Biochemist: The target is the TniQ protein from Nonomuraea, possibly a single domain of it: MPVPYVTAYDGEHVTYQLTLVADETATDGIRMSYADETATDRMFGVLWHRHGMTRTGRPMWRLVNTLRQRRCMLRSLCQVCGKTAVDGDTGRIWWLLPEAPGRCPDGGWYTNTPPTCAACVPVARNHCPQLRKWSRLCTVSEAEPYGVVAEVFTPISGTLASVDAATELPLDAFRKLEMALAKQLVVSLDDLRPA

The binder starts as this nanobody: EVQVVESGGGLVQPGGSLRLSCAASGFSLSSPNTVMGWYRQAPGNQHERVAIITSDGDTEYPDSVKGRFTISRDNAKNTGYLQMNSLKSEDTAVYYCATAIWRRLIDLKEYWGQGTQVTVSS

Folding the sequences together gives this model.
């Protein structure tokens, strides 16, 4: 079974240290940072989990590489093969979505699942039993950054404590994002159509 | 506790009809984050999806049952149904009601009933 492009490998783990820093622009005058933060650690105003990109070691099935997932969401790349999920004839983006219980009246849908090109749908379904049972194949016209799946922290006695290992935060949740470590990009999907 | 329980199975002659019920408790079938389906398994085979209904009412059937089976739900009774008409011996299987509930984008829970036997024979 091929290893999907977004799957993390255990050799991609990066050791890091989170800290609190004073920041006059932050809501409470403090924000979370890496001890050695650089400009590449922030995108959309939030701190991002680090991964290596070497694909070394063993595949960690059910764990996504944060950087590859984000790349797929931003560039419309297939989560399985890493190539474009944009249909060459229509210009629409192929998506194998978890079966949605419903949609908002405005037609919006949000997902952390990356695109899946038509050729890779069988592989995606075989890799994930839940997608085999509970998915729909769709196309969309565009995907827009909407939020993140993040670990959320709070200051306790001068240190940081994790209060939620995985929660969904919209990109306009500025106060909560100051204490969040983003692990996956969440996108909104425009003009979703069944395939 | 989230639970689904099937009933209505039995023995029927070819060409006959049965209506299976799926009583849900601990959650609402009409919740926008919930999908219900019917699956079947004959001896020696894998589970086959025979019907699904989404929270907005969309349904899907494989060609093997399309036109003969109808999935529905009664929100007031919190109960789903599978109407099976024109039954064939090939429809003999254990039928399972299943639900999928998304509590968050990354947190899918699924719940399966214990199954109800449907036997189609002379």
């Amino acid at each position: 079974m091929p290893v999907p492009y977004v799957t993390a490998y255990d050799g991609e783990h990066v050791t890091y240290q989170l800290t609190l820093v004073a920041d006059e622009t932050a809501t409470d005058g403090i924000r979370m940072s890496y001890a050695d933060e650089t400009a590449t650690d922030r995108m959309f105003g939030v701190l991002w989990h680090r991964h290596g990109m070497t694909r070394t070691g063993r595949p960690m099935w059910r764990l996504v590489n944060t950087l590859r997932q984000r790349r797929c969401m931003l560039r419309s790349l297939c989560q399985v093969c890493g190539k474009t999920a944009v249909d060459g004839d229509t210009g629409r983006i192929w998506w194998l979505l978890p079966e949605a219980p419903g949609r908002c009246p405005d037609g919006g849908w949000y997902t952390n699942t990356p695109p899946t090109c038509a050729a890779c749908v069988p592989v995606a379904r075989n890799h994930c039993p839940q997608l085999r049972k509970w998915s729909r194949l769709c196309t969309v016209s565009e995907a827009e950054p909407y939020g993140v799946v993040a670990e959320v922290f709070t200051p306790i006695s001068g240190t940081l404590a994790s209060v939620d290992a995985a929660t969904e935060l919209p990109l306009d949740a500025f106060r909560k994002l100051e204490m969040a470590l983003a692990k996956q990009l969440v996108v909104s999907l425009d003009d979703l159509r069944p395939a | 506790e989230v639970q689904v329980v099937e009933s209505g199975g039995g023995l029927v002659q070819p060409g006959g009809s049965l209506r299976l019920s799926c009583a849900a408790s601990g959650f609402s079938l009409s919740s926008p984050n919930t999908v219900m389906g019917w699956y079947r398994q004959a001896p020696g085979n894998q589970h086959e999806r025979v019907a699904i209904i989404t929270s907005d009412g969309d349904t899907e059937y494989p060609d093997s049952v399309k036109g003969r089976f109808t999935i529905s739900r009664d929100n007031a009774k919190n109960t789903g149904y599978l109407q099976m008409n024109s039954l064939k011996s090939e429809d003999t299987a254990v039928y399972y009601c299943a639900t999928a509930i998304w509590r968050r984008l990354i947190d899918l829970k699924e719940y399966w009933g214990q199954g109800t036997q449907v036997t189609v024979s002379s």

Where does it sit?

Structural biologist: Numbering each chain sequentially, it surrounds target K133 and W134, while its CDR3 loop reaches strands bearing target Y110, V149 and E168. The structures and binding effects are all computed, not measured, and may be mistaken.

Biochemist: Binder I106, in CDR3, rests against target V149. Is I106->G predicted to bind more strongly, more weakly or the same?

Structural biologist: More weakly, so the start remains our baseline. The variant cannot be placed reliably, leaving its contacts unknown. Glycine removes a hydrophobic side chain and may loosen the loop.

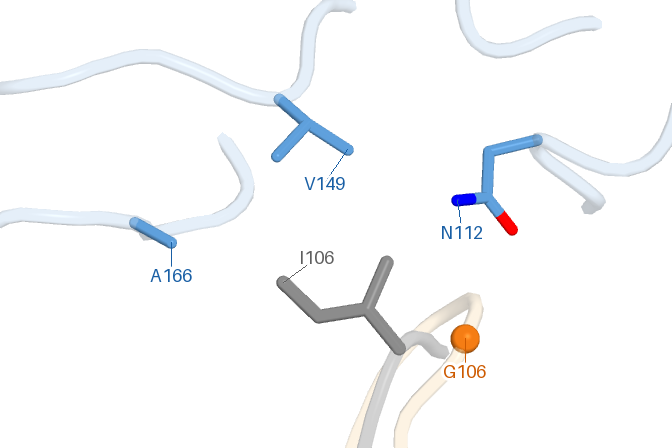
I106->G overlaid on the earlier pose near target N112, V149 and A166, with the old residue gray, the new orange and the target blue. Each close-up shows one of several predicted models, with close polar atoms joined by dashes; the text goes by what most predictions agree on, which may be fewer bonds.

Biochemist: In CDR3, A98 touches target W134, while E110 hydrogen-bonds to it and forms a salt bridge with target K133. What is expected of A98->F with E110->D?

Structural biologist: Probably diminished binding, so neither is kept. No dependable structure emerges. Phenylalanine may crowd the tryptophan, or the shorter aspartate may fall short of its partners.

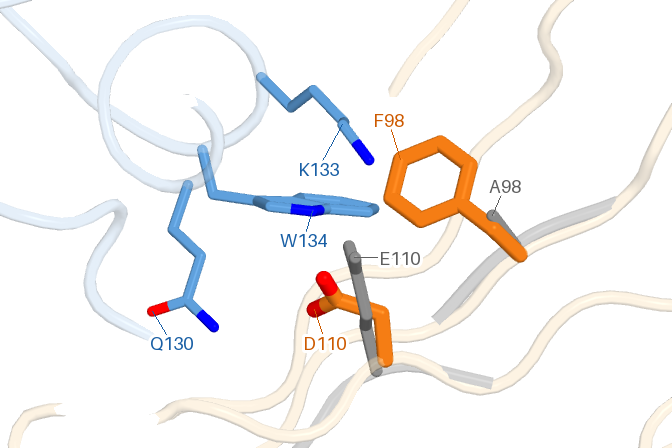
A98->F and E110->D on the earlier pose, beside target Q130, K133 and W134.

Biochemist: I106->L with E110->R alters those same contacts with target V149, K133 and W134. Should this variant keep, gain or lose binding?

Structural biologist: It is predicted to lose binding, and the baseline stands. Its placement is uncertain. Arginine could repel target K133, though the leucine may also contribute.

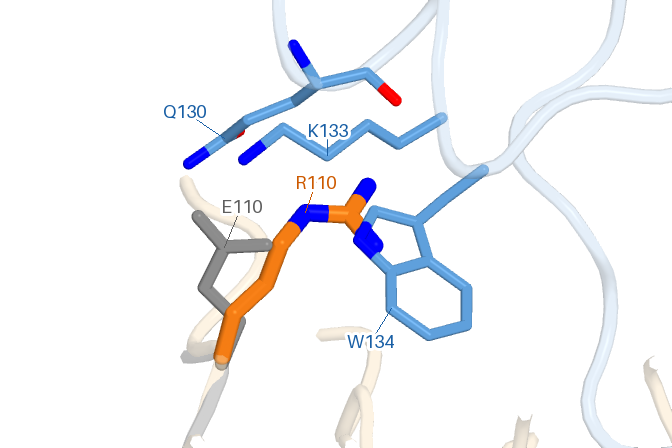
E110->R on the earlier pose, beside target Q130, K133 and W134.

Biochemist: Weaker or stronger: A98->I alone, where alanine meets target W134?

Structural biologist: Weaker, by prediction, so alanine stays. There is no trustworthy pose, but both bulky replacements fit the idea that space beside the tryptophan is tight.

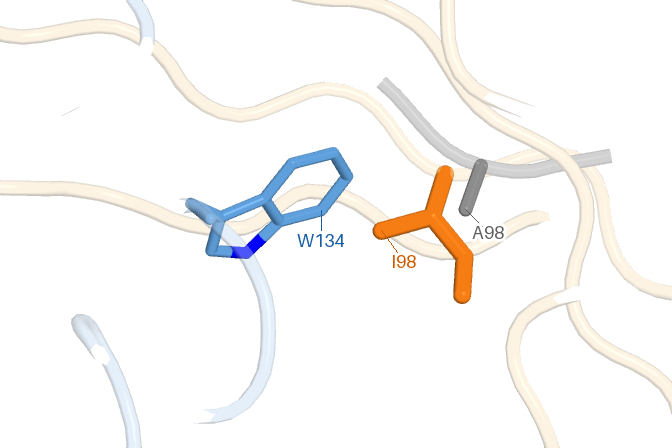
A98->I beside target W134.

Biochemist: V35, in CDR1, lies against target E99 and W134. Judge V35->A: does predicted binding drop?

Structural biologist: No, it climbs, and this becomes the baseline. A35 still touches target W134 but gives up target E99, which binder T54 now contacts. The smaller side chain may let the surrounding surfaces settle together.

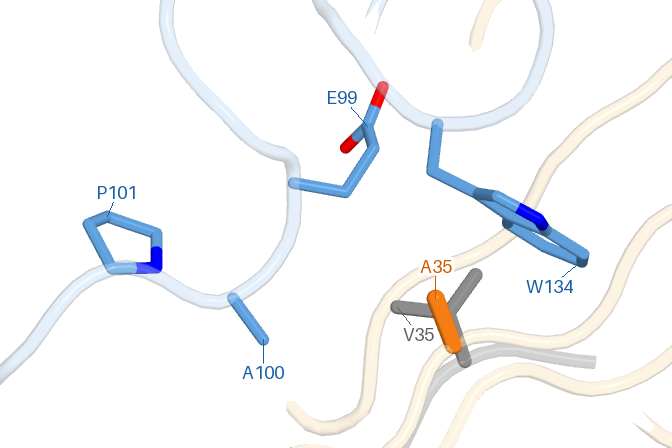
V35->A with target E99, A100, P101 and W134.

Biochemist: In this baseline, CDR2's D56 forms a salt bridge with target R103. CDR3's L105 nestles among target P101, Y110, T111, N112, E168 and V186, with a backbone hydrogen bond to E168. How does D56->S with L105->F stack up?

Structural biologist: Behind the baseline in predicted binding, so both are dropped. The geometry is unresolved. Serine forfeits the charge pair, and phenylalanine may fit the leucine's niche poorly; either could be responsible.

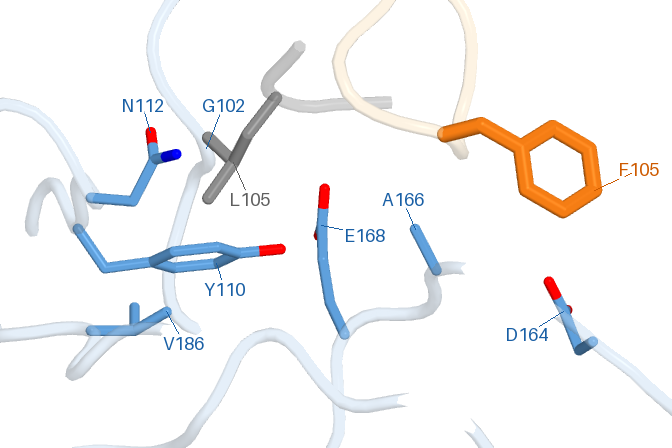
L105->F on the earlier pose, with target residues including Y110, N112, E168 and V186.

Biochemist: In CDR3, A100 touches target W134, and R104 pairs with target D164 and hydrogen-bonds to the backbone of target A166. Sort A100->Y with R104->Y: stronger, weaker or no change?

Structural biologist: Much weaker, as modelled, and neither is kept. With no credible pose, I can only infer that one tyrosine crowds the tryptophan or that the other sacrifices a useful salt bridge.

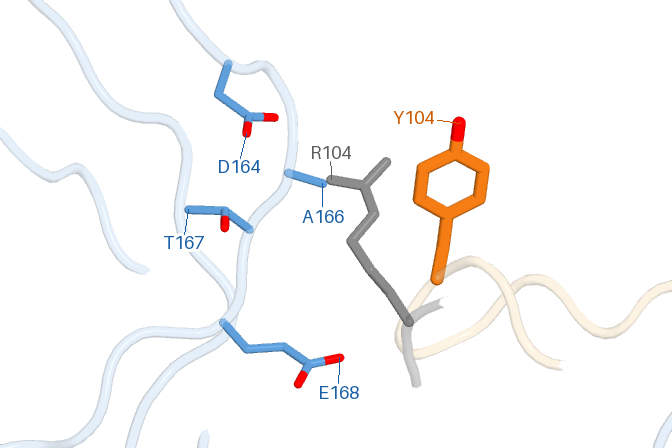
R104->Y on the earlier pose, near target D164, A166, T167 and E168.

Biochemist: Binder A100 meets target W134, and CDR3's L108 leans on target Q130. What is the expected outcome of A100->M with L108->H?

Structural biologist: Probably greatly diminished binding, so the baseline holds. The new contacts cannot be assigned. Methionine may be too long for the alanine's space, and the more polar histidine may replace leucine poorly.

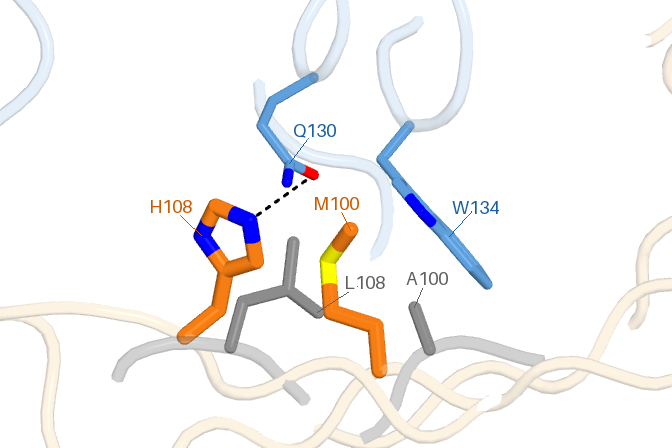
A100->M and L108->H with target Q130 and W134.

Biochemist: Now A100->M, beside target W134, comes with L105->R, in the niche by target Y110 and V186. Is binding expected to be kept, gained or lost?

Structural biologist: It is likely to fall sharply, so both are discarded. No clear arrangement emerges. Methionine is again a suspect, but burying arginine's charge could also be costly, even with target E168 nearby.

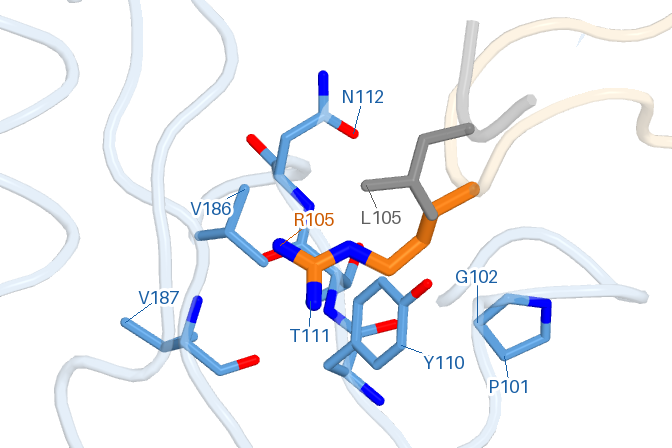
L105->R on the earlier pose, with target residues including P101, Y110, N112 and V186.

Biochemist: CDR1's N33 grazes the target's own A100, and binder L108 contacts target Q130. Weaker or stronger: N33->Q with L108->Q?

Structural biologist: Far weaker in the prediction, so neither carries forward. The binding mode is uncertain. A polar residue at binder position 108 may give up useful hydrophobic packing, though lengthening N33 could also disturb CDR1.

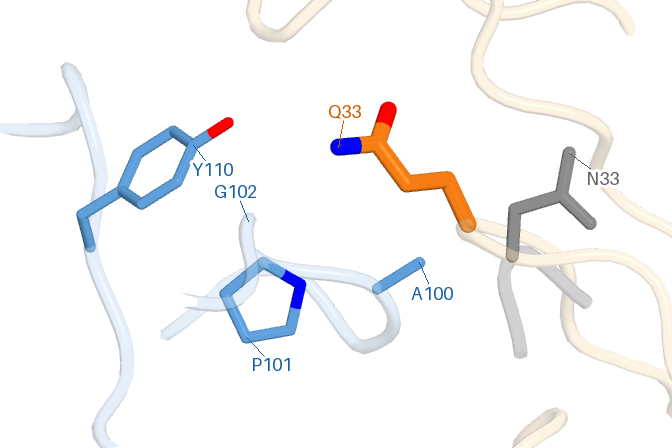
N33->Q near target A100, P101, G102 and Y110.

Biochemist: Binder L105 fills its niche by target Y110, while I106 only brushes target N112 and A166 in this baseline. Judge L105->I with I106->T: does predicted binding drop?

Structural biologist: No, it rises, and both join the baseline. I105 loses target P101 but keeps the rest of the niche and the backbone bond to target E168. T106 sits against target V149. Two neighboring beta-branched residues may favor an extended loop along the target's strands, but neither mutation can be credited alone.

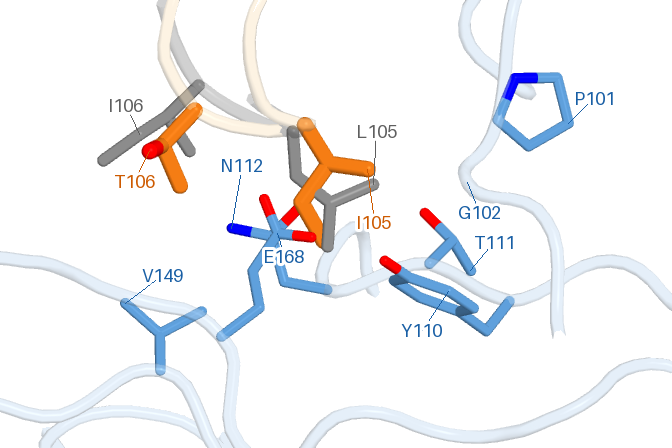
L105->I and I106->T with target residues including Y110, N112, V149 and E168.

Biochemist: Binder A100 and L108 still contact target W134 and Q130, respectively. How does A100->L with L108->K compare with the baseline?

Structural biologist: Far behind on predicted binding, so it is set aside. It has no reliable pose. Every variant enlarging binder A100 or making L108 polar fares very poorly, which suggests a snug hydrophobic fit, although none isolates either change.

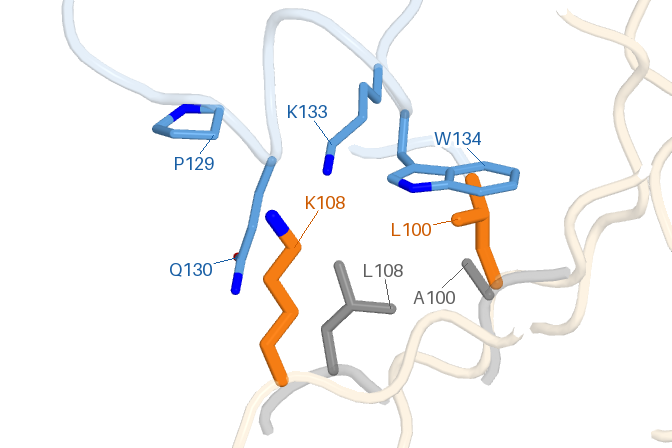
A100->L and L108->K on the earlier pose, near target P129, Q130, K133 and W134.

Biochemist: CDR3's K109 has no consistent contact with the target. Which bin for K109->S: stronger, weaker or no change?

Structural biologist: Essentially no predicted change, so lysine stays. Serine finds no lasting partner either, though binder I105 regains target P101. This side chain probably contributes little to the interface.

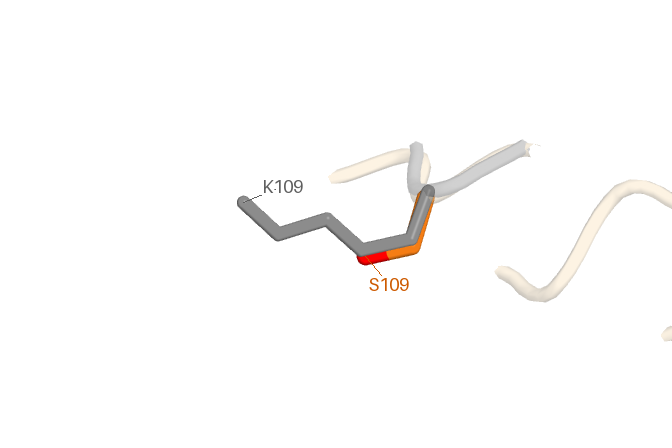
K109->S, with no target residue close enough to draw.

Biochemist: CDR2's S55 also lacks a regular partner on the target. What is expected of S55->G?

Structural biologist: Probably improved binding, and it enters the baseline. Glycine makes no persistent contact itself, but the salt bridge to target R136 passes from binder D58 to binder E60. Extra backbone freedom may let CDR2 adjust, which would be an indirect effect.

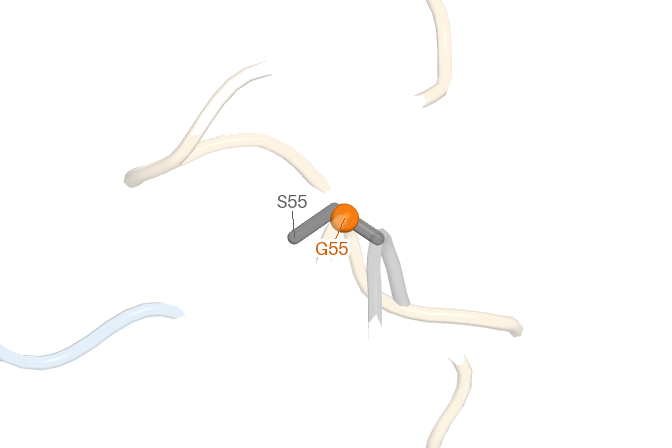
S55->G, with no target residue near enough to show.

Biochemist: In CDR1, P32 makes no stable target contact, and T34 skims target A100. Should P32->S with T34->V keep, gain or lose binding?

Structural biologist: It is predicted to gain, and both are kept. S32 and V34 each touch target A100 only lightly, and binder R49 now lies near the like-charged target R136. These contacts do not explain the gain.

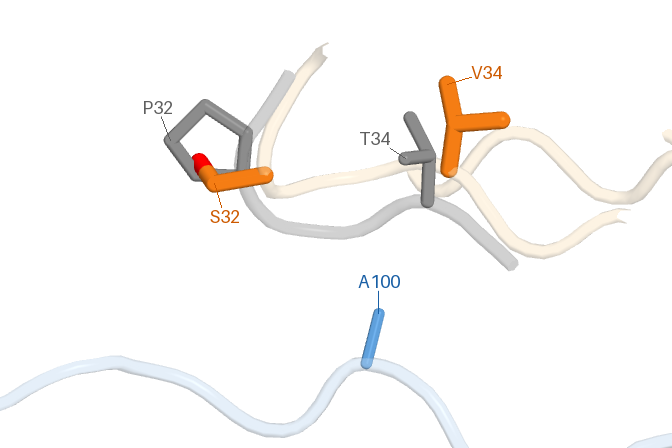
P32->S and T34->V beside target A100.

Biochemist: Which design comes out best overall?

Structural biologist: The one carrying P32->S, T34->V, V35->A, S55->G, L105->I and I106->T. Its interface is modelled with confidence, and it is predicted to bind far better than the start: EVQVVESGGGLVQPGGSLRLSCAASGFSLSSSNVAMGWYRQAPGNQHERVAIITGDGDTEYPDSVKGRFTISRDNAKNTGYLQMNSLKSEDTAVYYCATAIWRRITDLKEYWGQGTQVTVSS

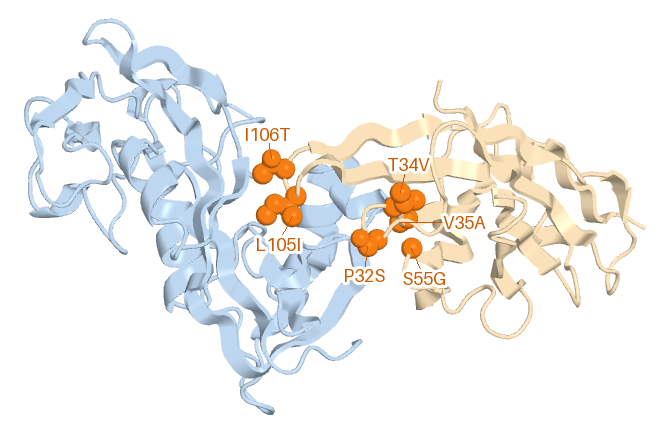
The final complex, with the target pale blue, the binder pale orange and side chains that differ from the start as orange spheres.

Biochemist: What does this target want from a binder?

Structural biologist: The predictions favor a close enclosure of target W134: small alanines at binder positions 35, 98 and 100, surrounded by the larger Y39, I52, W102 and L108. They also favor complementary charges. In the final model, binder E110 pairs with target K133, and binder R104, D56, D58 and R49 pair with target D164, R103, R136 and E99, respectively, although no variant tests one of these bridges alone.

Along the target's strands, the preferred pair is binder I105, by target Y110 and V186, and binder T106, against target V149. Glycine at binder position 55 and the S32 and V34 pair are favored despite little direct contact.

The predictions argue against bulk at binder position 98 and glycine at 106. On the weaker evidence of paired mutations, they also discourage enlarging binder A100, making L108 polar, putting an aromatic or charged residue at 105, and shortening E110 or reversing its charge.